Antibody edits against an acyl carrier protein

An arginine sits on a loop of the target, an acyl carrier protein from Pseudomonadota, where both chains of the starting antibody Fv meet it. All structures and binding effects described here are computed estimates that only experiments could confirm.

Target sequence: MSTFMKSLVNRLSFAEKKQEPVEITEASIKLWLVQRMAKQLKIDPADVETDRSFDSYGLDSIVAVQVAGDLEKFLEQRLSPALLFEHRSIDELTRYLASELVTSEA

Starting Fv: VH: QITLKESGPTLVKPTQTLTLTCTFSGFSLSTEGIGVSWIRQPPGKALEWLASIRRNGRKFYNPSLKSRLTVTKDTSKNQVVLTMTNMDPVDTATYYCARANIWEFDYWGQGTLVTVSS VL: DIQMTQSPSSLSTSVGDRVTITCRASQDIIYRLAWYQQKPGKAPKLLIYDASTLQSGVASRFSGSGSGTDFTFTISSLQPEDVATYFCQQALKTPATFGQGTKLEIK

Folding the sequences together gives this model.
């Protein structure tokens, strides 16, 4: 996990403990997806390959819908039910969501 | 059984600040994606969404009214409070609080009519 | 902001008739469309969400369809208790926005 990702994890944890709103950015979306996949696969987040397809991790359609539903709750935004079929890796999905939902500059 | 109820003044003078309290039961603001929203309806007109608050304190405001609105919560009392500044006769409406499942409003309070008049 | 336009503004029809109300969004809302019923002096009641999913406890004569920008609400056989104003709402993003409503009356 990069130094930038470690910094972001600390900021998200700090915000949650102080009950501050979590800022929705490309980085926080990617981190959420990495953590959610790590939880699903029961592996260390550092071992999640963000360019690997959801199919190759063995995510079936039921799990993909569950992940999309959890993501809607994190984003407080409704999403396409086909989201993980249309954007097949963490990297692809993060780029798409950042372009559609986030207005902050990279 | 999920219920919500609005309370506060029914008559407000122009320029005054309106404070409304939503007291709810049968659910808590402990679930991500579940919130309480404020929605108003001027007599004979369309509903207008005002604001929402979530369990982690995330707040959402209608951009057209954002400078006049504040939404807060007291989780221990199952209450959400709306404050709206600089009231004007055009703000006369029935004010509802509702449980939000993200942006669908599945349970509503009975509403309270707020009249803004000199 | 996403604008919601309903048609017709009012409708007068007979018990047992099929009622159809349409709703158009100014932008693609996929299927994130809710329908509400509001009786005079009462709070709105959610009938349908996600364009076609019936809320728990809602009578099966109510239905919805559509996607994208064009949506339809149907009462298959009008009952006396269905006299109300009906309105659509896009639930895709903030600000949540509502149609102006369709007042349904019985002849």
């Amino acid at each position: 996990m990069s130094t930038f990702m470690k910094s972001l994890v600390n900021r998200l944890s700090f915000a949650e403990k102080k009950q501050e709103p979590v800022e929705i950015t490309e980085a926080s979306i990617k981190l959420w997806l990495v953590q959610r996949m790590a939880k699903q696969l029961k592996i260390d987040p550092a071992d999640v390959e963000t360019d690997r397809s959801f199919d190759s991790y063995g995510l079936d359609s039921i799990v993909a819908v569950q992940v999309a539903g959890d993501l809607e709750k994190f984003l407080e935004q409704r999403l396409s039910p086909a989201l993980l079929f249309e954007h097949r890796s963490i990297d692809e999905l993060t780029r798409y969501l950042a372009s559609e939902l986030v207005t902050s500059e990279a | 059984q999920i219920t919500l109820k609005e309370s506060g003044p029914t008559l407000v003078k122009p320029t005054q600040t309106l404070t409304l309290t939503c007291t709810f039961s049968g659910f808590s603001l402990s679930t991500e994606g579940i919130g309480v929203s404020w929605i108003r309806q001027p007599p004979g007109k369309a509903l207008e969404w005002l604001a929402s608050i979530r369990r982690n304190g995330r707040k959402f405001y209608n951009p057209s009214l954002k400078s006049r609105l504040t939404v807060t919560k007291d989780t221990s009392k199952n209450q959400v409070v709306l404050t709206m500044t600089n009231m004007d006769p055009v703000d006369t409406a029935t004010y509802y609080c509702a449980r939000a499942n993200i942006w669908e409003f599945d349970y509503w309070g009975q509403g309270t009519l707020v009249t803004v008049s000199s | 902001d996403i604008q919601m336009t309903q048609s017709p503004s009012s409708l007068s029809t007979s018990v047992g008739d099929r009622v159809t109300i349409t709703c158009r969004a100014s932008q693609d809302i996929i299927y994130r469309l809710a329908w509400y019923q509001q009786k005079p002096g009462k709070a709105p009641k959610l009938l349908i969400y996600d364009a076609s999913t019936l809320q728990s406890g809602v009578a099966s004569r109510f239905s919805g369809s559509g996607s994208g920008t064009d949506f339809t609400f149907t009462i298959s056989s009008l009952q006396p208790e269905d006299v109300a104003t009906y309105f659509c709402q896009q639930a895709l993003k903030t600000p949540a926005t509502f149609g102006q409503g369709t007042k349904l009356e019985i002849k």

Heavy- and light-chain residues carry the prefixes H: and L:, while target residues, such as that arginine, Arg78, carry none. Numbering is sequential along each chain. Each candidate is built on and compared with the incumbent, the best design so far, and its edits carry forward only if it takes over.

1. L:Arg32 in CDR-L1 forms a salt bridge with Glu72, hydrogen-bonds to the Leu79 backbone and lies against Arg78 despite their like charges. What does L:R32K do? Predicted affinity decreases, and the candidate cannot be placed reliably on the target. Lysine keeps the charge, so arginine's flat, hydrogen-bonding guanidinium group probably matters.

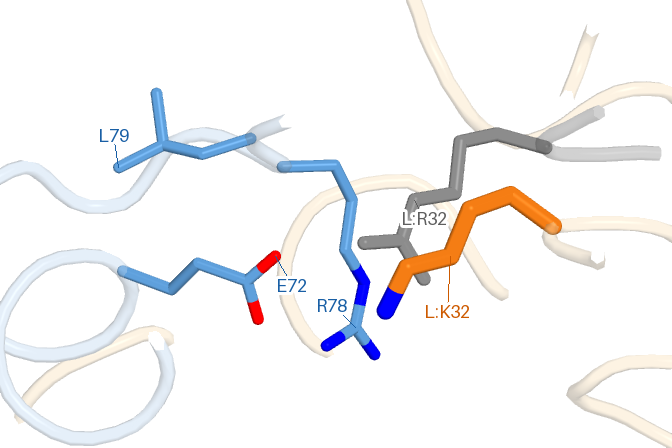
L:R32K beside Glu72, Arg78 and Leu79, with the old side chain gray, the new one orange and target residues blue. These views use one predicted model apiece and draw its polar contacts as dashes; only those that persist from model to model count as bonds in the text.

2. H:Trp103 in CDR-H3 only grazes Glu76 and Gln77. How does H:W103Q fare? It underperforms in silico, with no dependable binding mode. Such faint original contacts do not explain the loss.

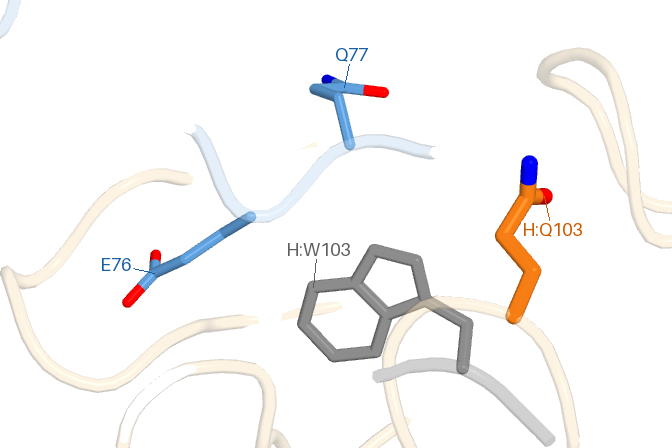
H:W103Q near Glu76 and Gln77.

3. H:Gly33 in CDR-H1 brushes Glu76, as does H:Trp103, while L:Lys93 in CDR-L3 has no lasting contact. What follows from H:G33A/H:W103L/L:K93F? Predicted affinity decreases, and the complex is uncertain. A side chain at H:33 may crowd the target, but any of the edits could be responsible.

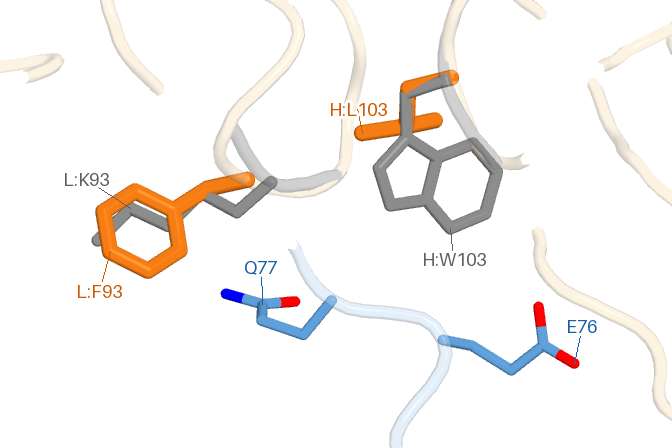
L:K93F and H:W103L in an overlay with Glu76 and Gln77.

4. H:Asn56 in CDR-H2 skims Gln19, Glu20 and Pro21, and H:Trp103 still lies by Glu76 and Gln77. How does H:N56G/H:W103N compare? It outperforms in silico and becomes the incumbent. H:Gly56 skims the same residues, and H:Asn103 lightly meets Arg78. These contacts explain little; glycine may let its loop turn more easily, but neither edit is tested alone.

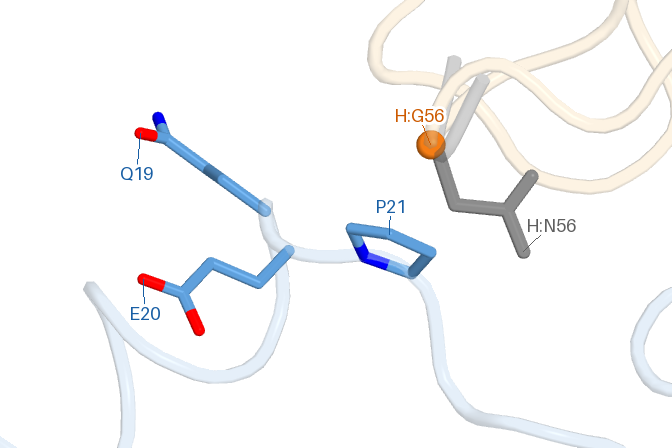
H:N56G in an overlay with Gln19, Glu20 and Pro21.

5. H:Ile102 in CDR-H3 nestles against Glu72, Glu76, Gln77 and Arg78, whereas H:Gly56 makes only glancing contact. What is the effect of H:G56F/H:I102K? Predicted affinity decreases sharply, and no convincing complex emerges. Despite the nearby glutamates, lysine may fit worse than a branched hydrocarbon, or phenylalanine may strain CDR-H2.

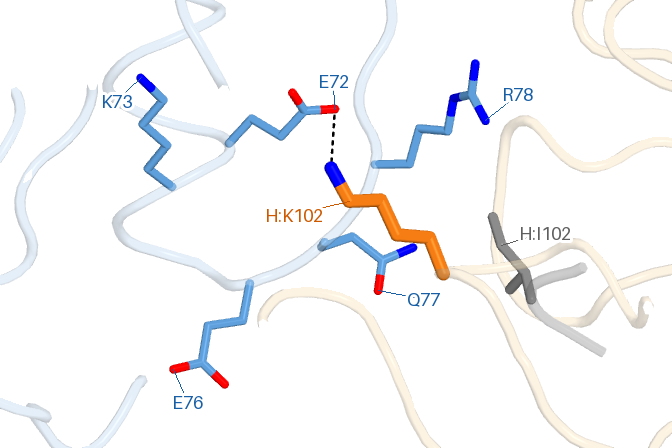
H:I102K among Glu72, Lys73, Glu76, Gln77 and Arg78.

6. H:Arg58 in CDR-H2 hydrogen-bonds to the Leu75 backbone. What if it changes along with the same glycine and isoleucine, in H:G56W/H:R58L/H:I102H? The candidate underperforms badly in silico and has no settled placement. Leucine's side chain cannot make that bond, though bulk at H:56 or altered packing at H:102 could matter more.

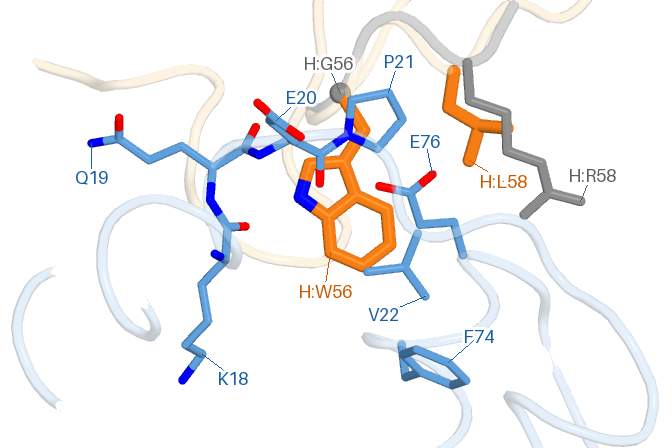
H:R58L and H:G56W in an overlay with Lys18 through Val22, Phe74 and Glu76.

7. H:Glu32 in CDR-H1 rests on Lys73, H:Arg54 in CDR-H2 lies against Glu76 and bonds to its backbone, and the backbone of H:Asn101 in CDR-H3 bonds to Arg78. Where does H:E32I/H:R54N/H:N101W lead? Predicted affinity decreases steeply, leaving the new contacts uncertain. Disturbing all the heavy-chain binding loops together probably costs too much fit, with no single edit identifiable as the cause.

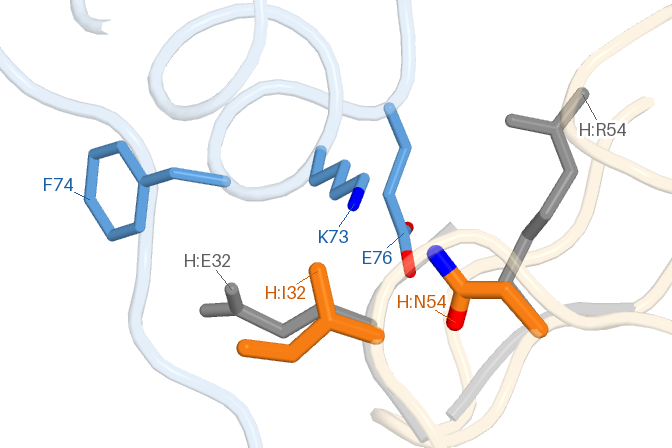
H:E32I and H:R54N in an overlay with Lys73, Phe74 and Glu76.

8. H:Gly56 sits lightly by Gln19 through Pro21, while H:Asn103 and L:Leu92 in CDR-L3 just reach Arg78. What comes of H:G56N/H:N103D/L:L92P? It underperforms by a wide margin in silico, without a trustworthy binding mode. Aspartate might suit Arg78, but proline could distort CDR-L3, and restoring asparagine could restrict CDR-H2.

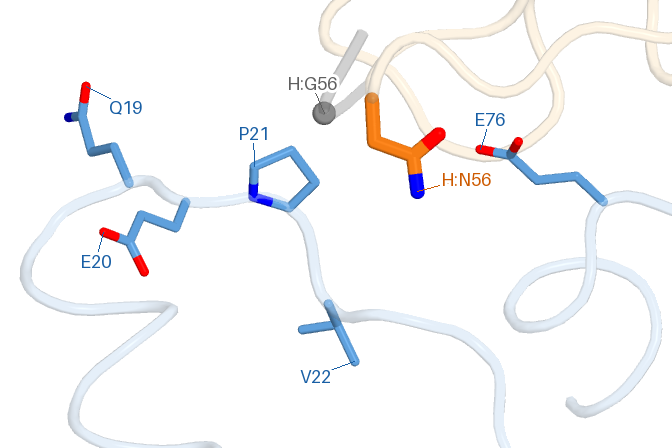
H:G56N near Gln19 through Val22 and Glu76.

9. What happens when H:R58N alone replaces the arginine that bonds to the Leu75 backbone? Predicted affinity is about the same, and the incumbent stays. H:Asn58 merely brushes Glu76, but H:Arg55 gains a hydrogen bond to the Phe74 backbone and settles against Glu76. This neighbour plausibly makes up for the lost bond.

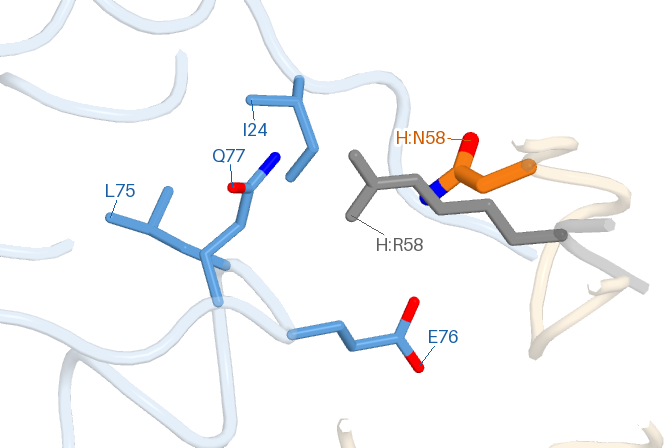
H:R58N with Ile24, Leu75, Glu76 and Gln77.

10. H:Arg54 lies along Glu76 and hydrogen-bonds to its backbone. How does H:R54F perform? Predicted affinity increases, and the edit is kept. H:Phe54 retains the packing without the bond, while H:Arg58 gains contact with Ile24 and bonds to the backbones of Val22 and Phe74. The ring may cover the hydrocarbon part of Glu76 while easing charge repulsion in an arginine-rich loop.

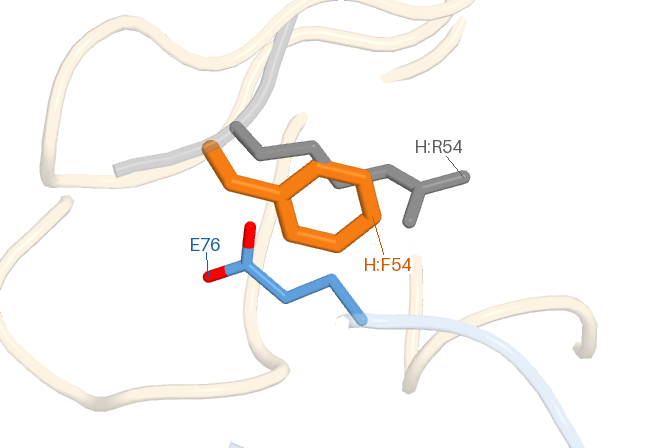
H:R54F beside Glu76.

11. H:Gly57 in CDR-H2 has no persistent contact with the target. What does H:G57D bring? The candidate outperforms in silico and takes over. H:Asp57 also stays clear of the target, but H:Arg55 gains a salt bridge with Glu76 and a bond to the Phe74 backbone. H:Arg58 loses its bond to Val22, and L:Ile30 its packing against Ser80. The benefit seems indirect, perhaps through a change in loop shape.

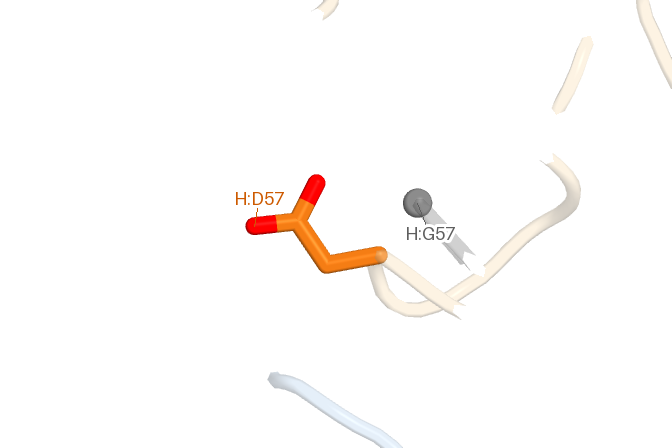
H:G57D, with no target residue near enough to draw.

12. H:Asn101 hydrogen-bonds to Arg78 through its own backbone. What is the result of H:N101D? Predicted affinity is essentially unchanged, so the edit is not kept. H:Asp101 preserves the bond and adds a salt bridge with Arg78. The cost of stripping water from the new charge may cancel the gain, especially as H:Glu104 already pairs with that arginine.

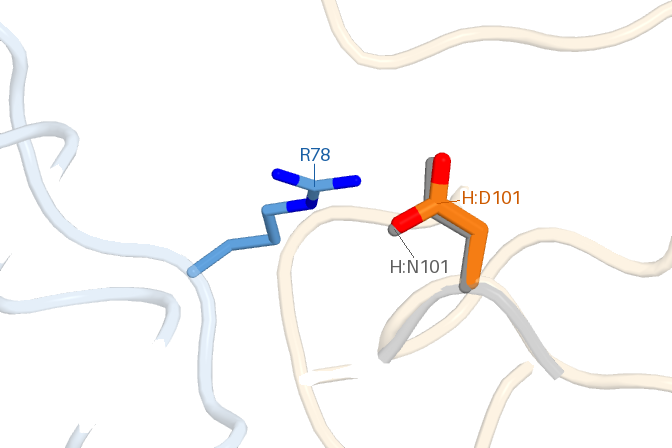
H:N101D beside Arg78.

13. The backbone of H:Gly33 now hydrogen-bonds to Glu76 and to the Lys73 backbone. How does H:G33I turn out? Predicted affinity decreases greatly, and the Fv finds no reliable position. So close an approach probably leaves little room for a side chain, which also fits the alanine in candidate 3.

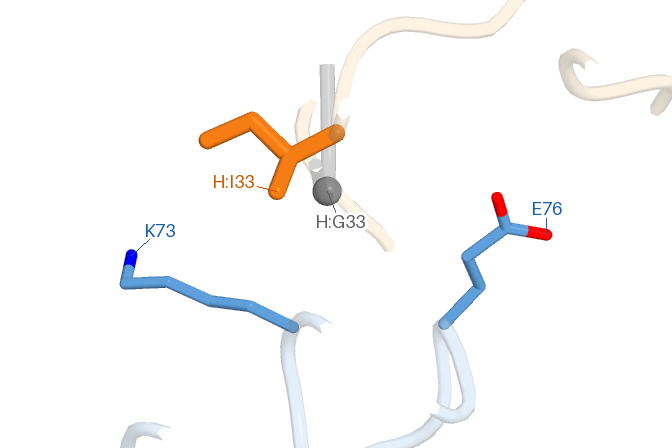
H:G33I with Lys73 and Glu76.

14. H:Arg55 leans on Val22, bonds to the Phe74 backbone and pairs with Glu76, while H:Gly56 bonds to Val22 backbone to backbone. What does H:R55W/H:G56N do? It underperforms heavily in silico. H:Trp55 offers Glu76 only a hydrogen bond, and H:Asn56 makes just faint contacts. H:Asp57 gains packing against Pro21, but H:Gly33 loses its bond to Glu76, H:Arg58 its salt bridge there, and H:Phe60 its packing against Gln77. Together the edits appear to unravel the network around Glu76.

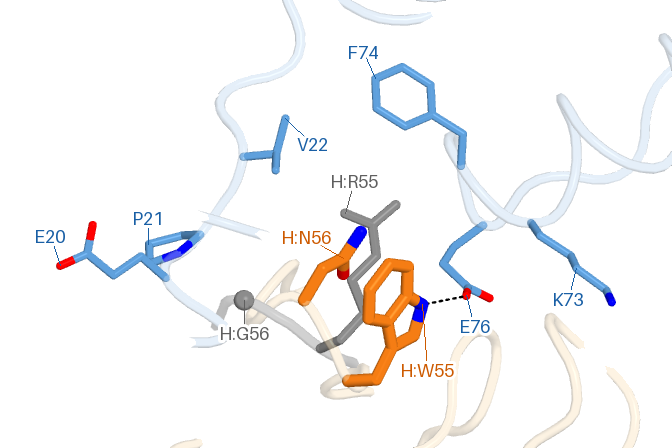
H:R55W/H:G56N with Glu20 through Val22, Lys73, Phe74 and Glu76.

15. H:Ser30 in CDR-H1 grazes Gln19, L:Leu92 grazes Arg78, and L:Thr94 in CDR-L3 has no stable contact. How does H:S30D/L:L92Q/L:T94V fare? Predicted affinity increases, making this the incumbent. H:Asp30 has no lasting partner, L:Gln92 skims Arg78 through Ser80, and L:Val94 rests against Val102. H:Arg58 also gains a hydrogen bond to Ser104, H:Phe60 packs against that serine, and H:Lys59 bonds to Glu105 backbone to backbone. A wider footprint near the target's C-terminus likely helps, though no edit can be credited alone.

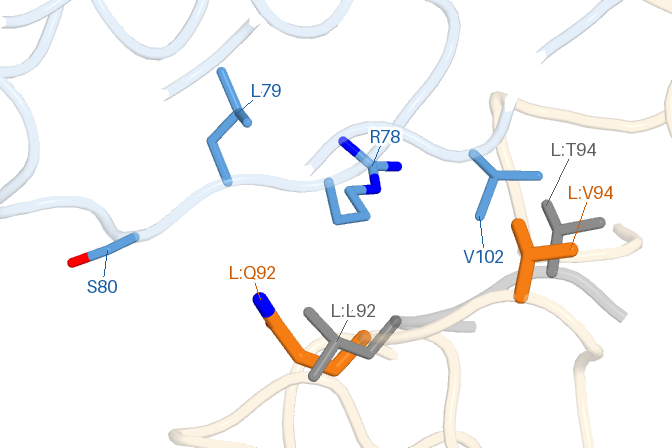
L:L92Q and L:T94V with Arg78, Leu79, Ser80 and Val102.

16. H:Glu32 rests on Lys73, H:Arg55 engages Val22, Phe74 and Glu76, and H:Gly56 now only brushes Val22. What follows from H:E32D/H:R55W/H:G56F? The candidate underperforms severely in silico, with no credible complex. Losing the arginine's salt bridge and crowding the turn are plausible causes, and the shorter acid may also reach Lys73 less well.

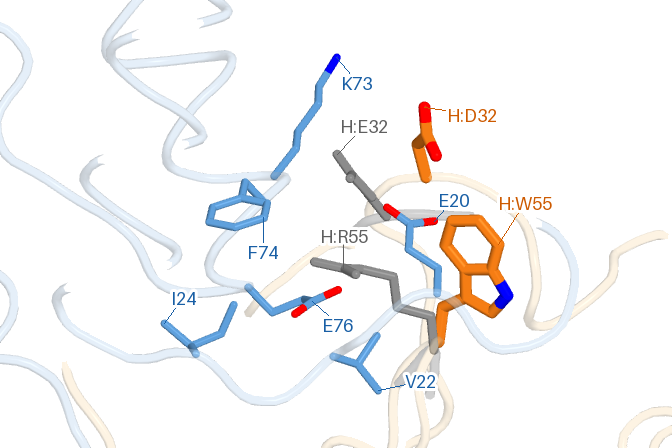
H:R55W and H:E32D in an overlay with Glu20, Val22, Ile24, Lys73, Phe74 and Glu76.

The best design overall is candidate 15, which far outperforms the start in silico. It carries H:S30D/H:R54F/H:N56G/H:G57D/H:W103N/L:L92Q/L:T94V.

Final Fv: VH: QITLKESGPTLVKPTQTLTLTCTFSGFSLDTEGIGVSWIRQPPGKALEWLASIFRGDRKFYNPSLKSRLTVTKDTSKNQVVLTMTNMDPVDTATYYCARANINEFDYWGQGTLVTVSS VL: DIQMTQSPSSLSTSVGDRVTITCRASQDIIYRLAWYQQKPGKAPKLLIYDASTLQSGVASRFSGSGSGTDFTFTISSLQPEDVATYFCQQAQKVPATFGQGTKLEIK

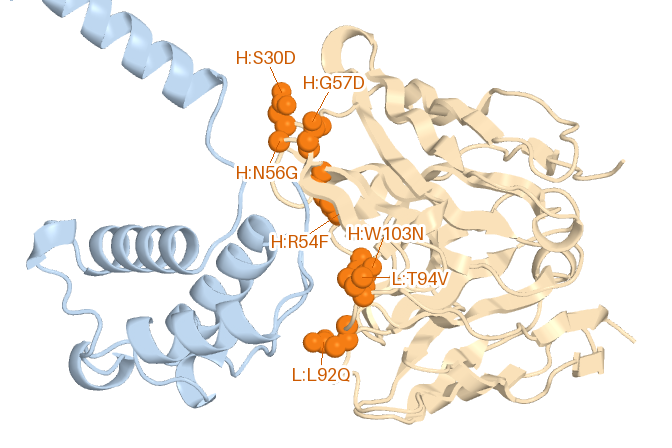
The whole final complex, with the target pale blue, the binder pale orange and side chains that differ from the start as orange spheres.

The predictions favor a binder that grips Glu72 through Arg78 with matched charges and backbone hydrogen bonds. Arginines at H:55 and H:58 pair with Glu76, arginine at L:32 with Glu72, and glutamate at H:104 with Arg78. Nonpolar side chains supply the packing: isoleucine at H:102, phenylalanines at H:54 and H:60, and valine at L:94 against Val102. Aspartate at H:57 is favored even without a contact of its own.

The predictions also favor glycine at H:33 and H:56, although the evidence for H:56 comes only from combined edits. They argue against bulk at H:33 and lysine at L:32 and, less directly, against tryptophan at H:55 or lysine and histidine at H:102. An added salt bridge from H:101 to Arg78 brings no predicted gain.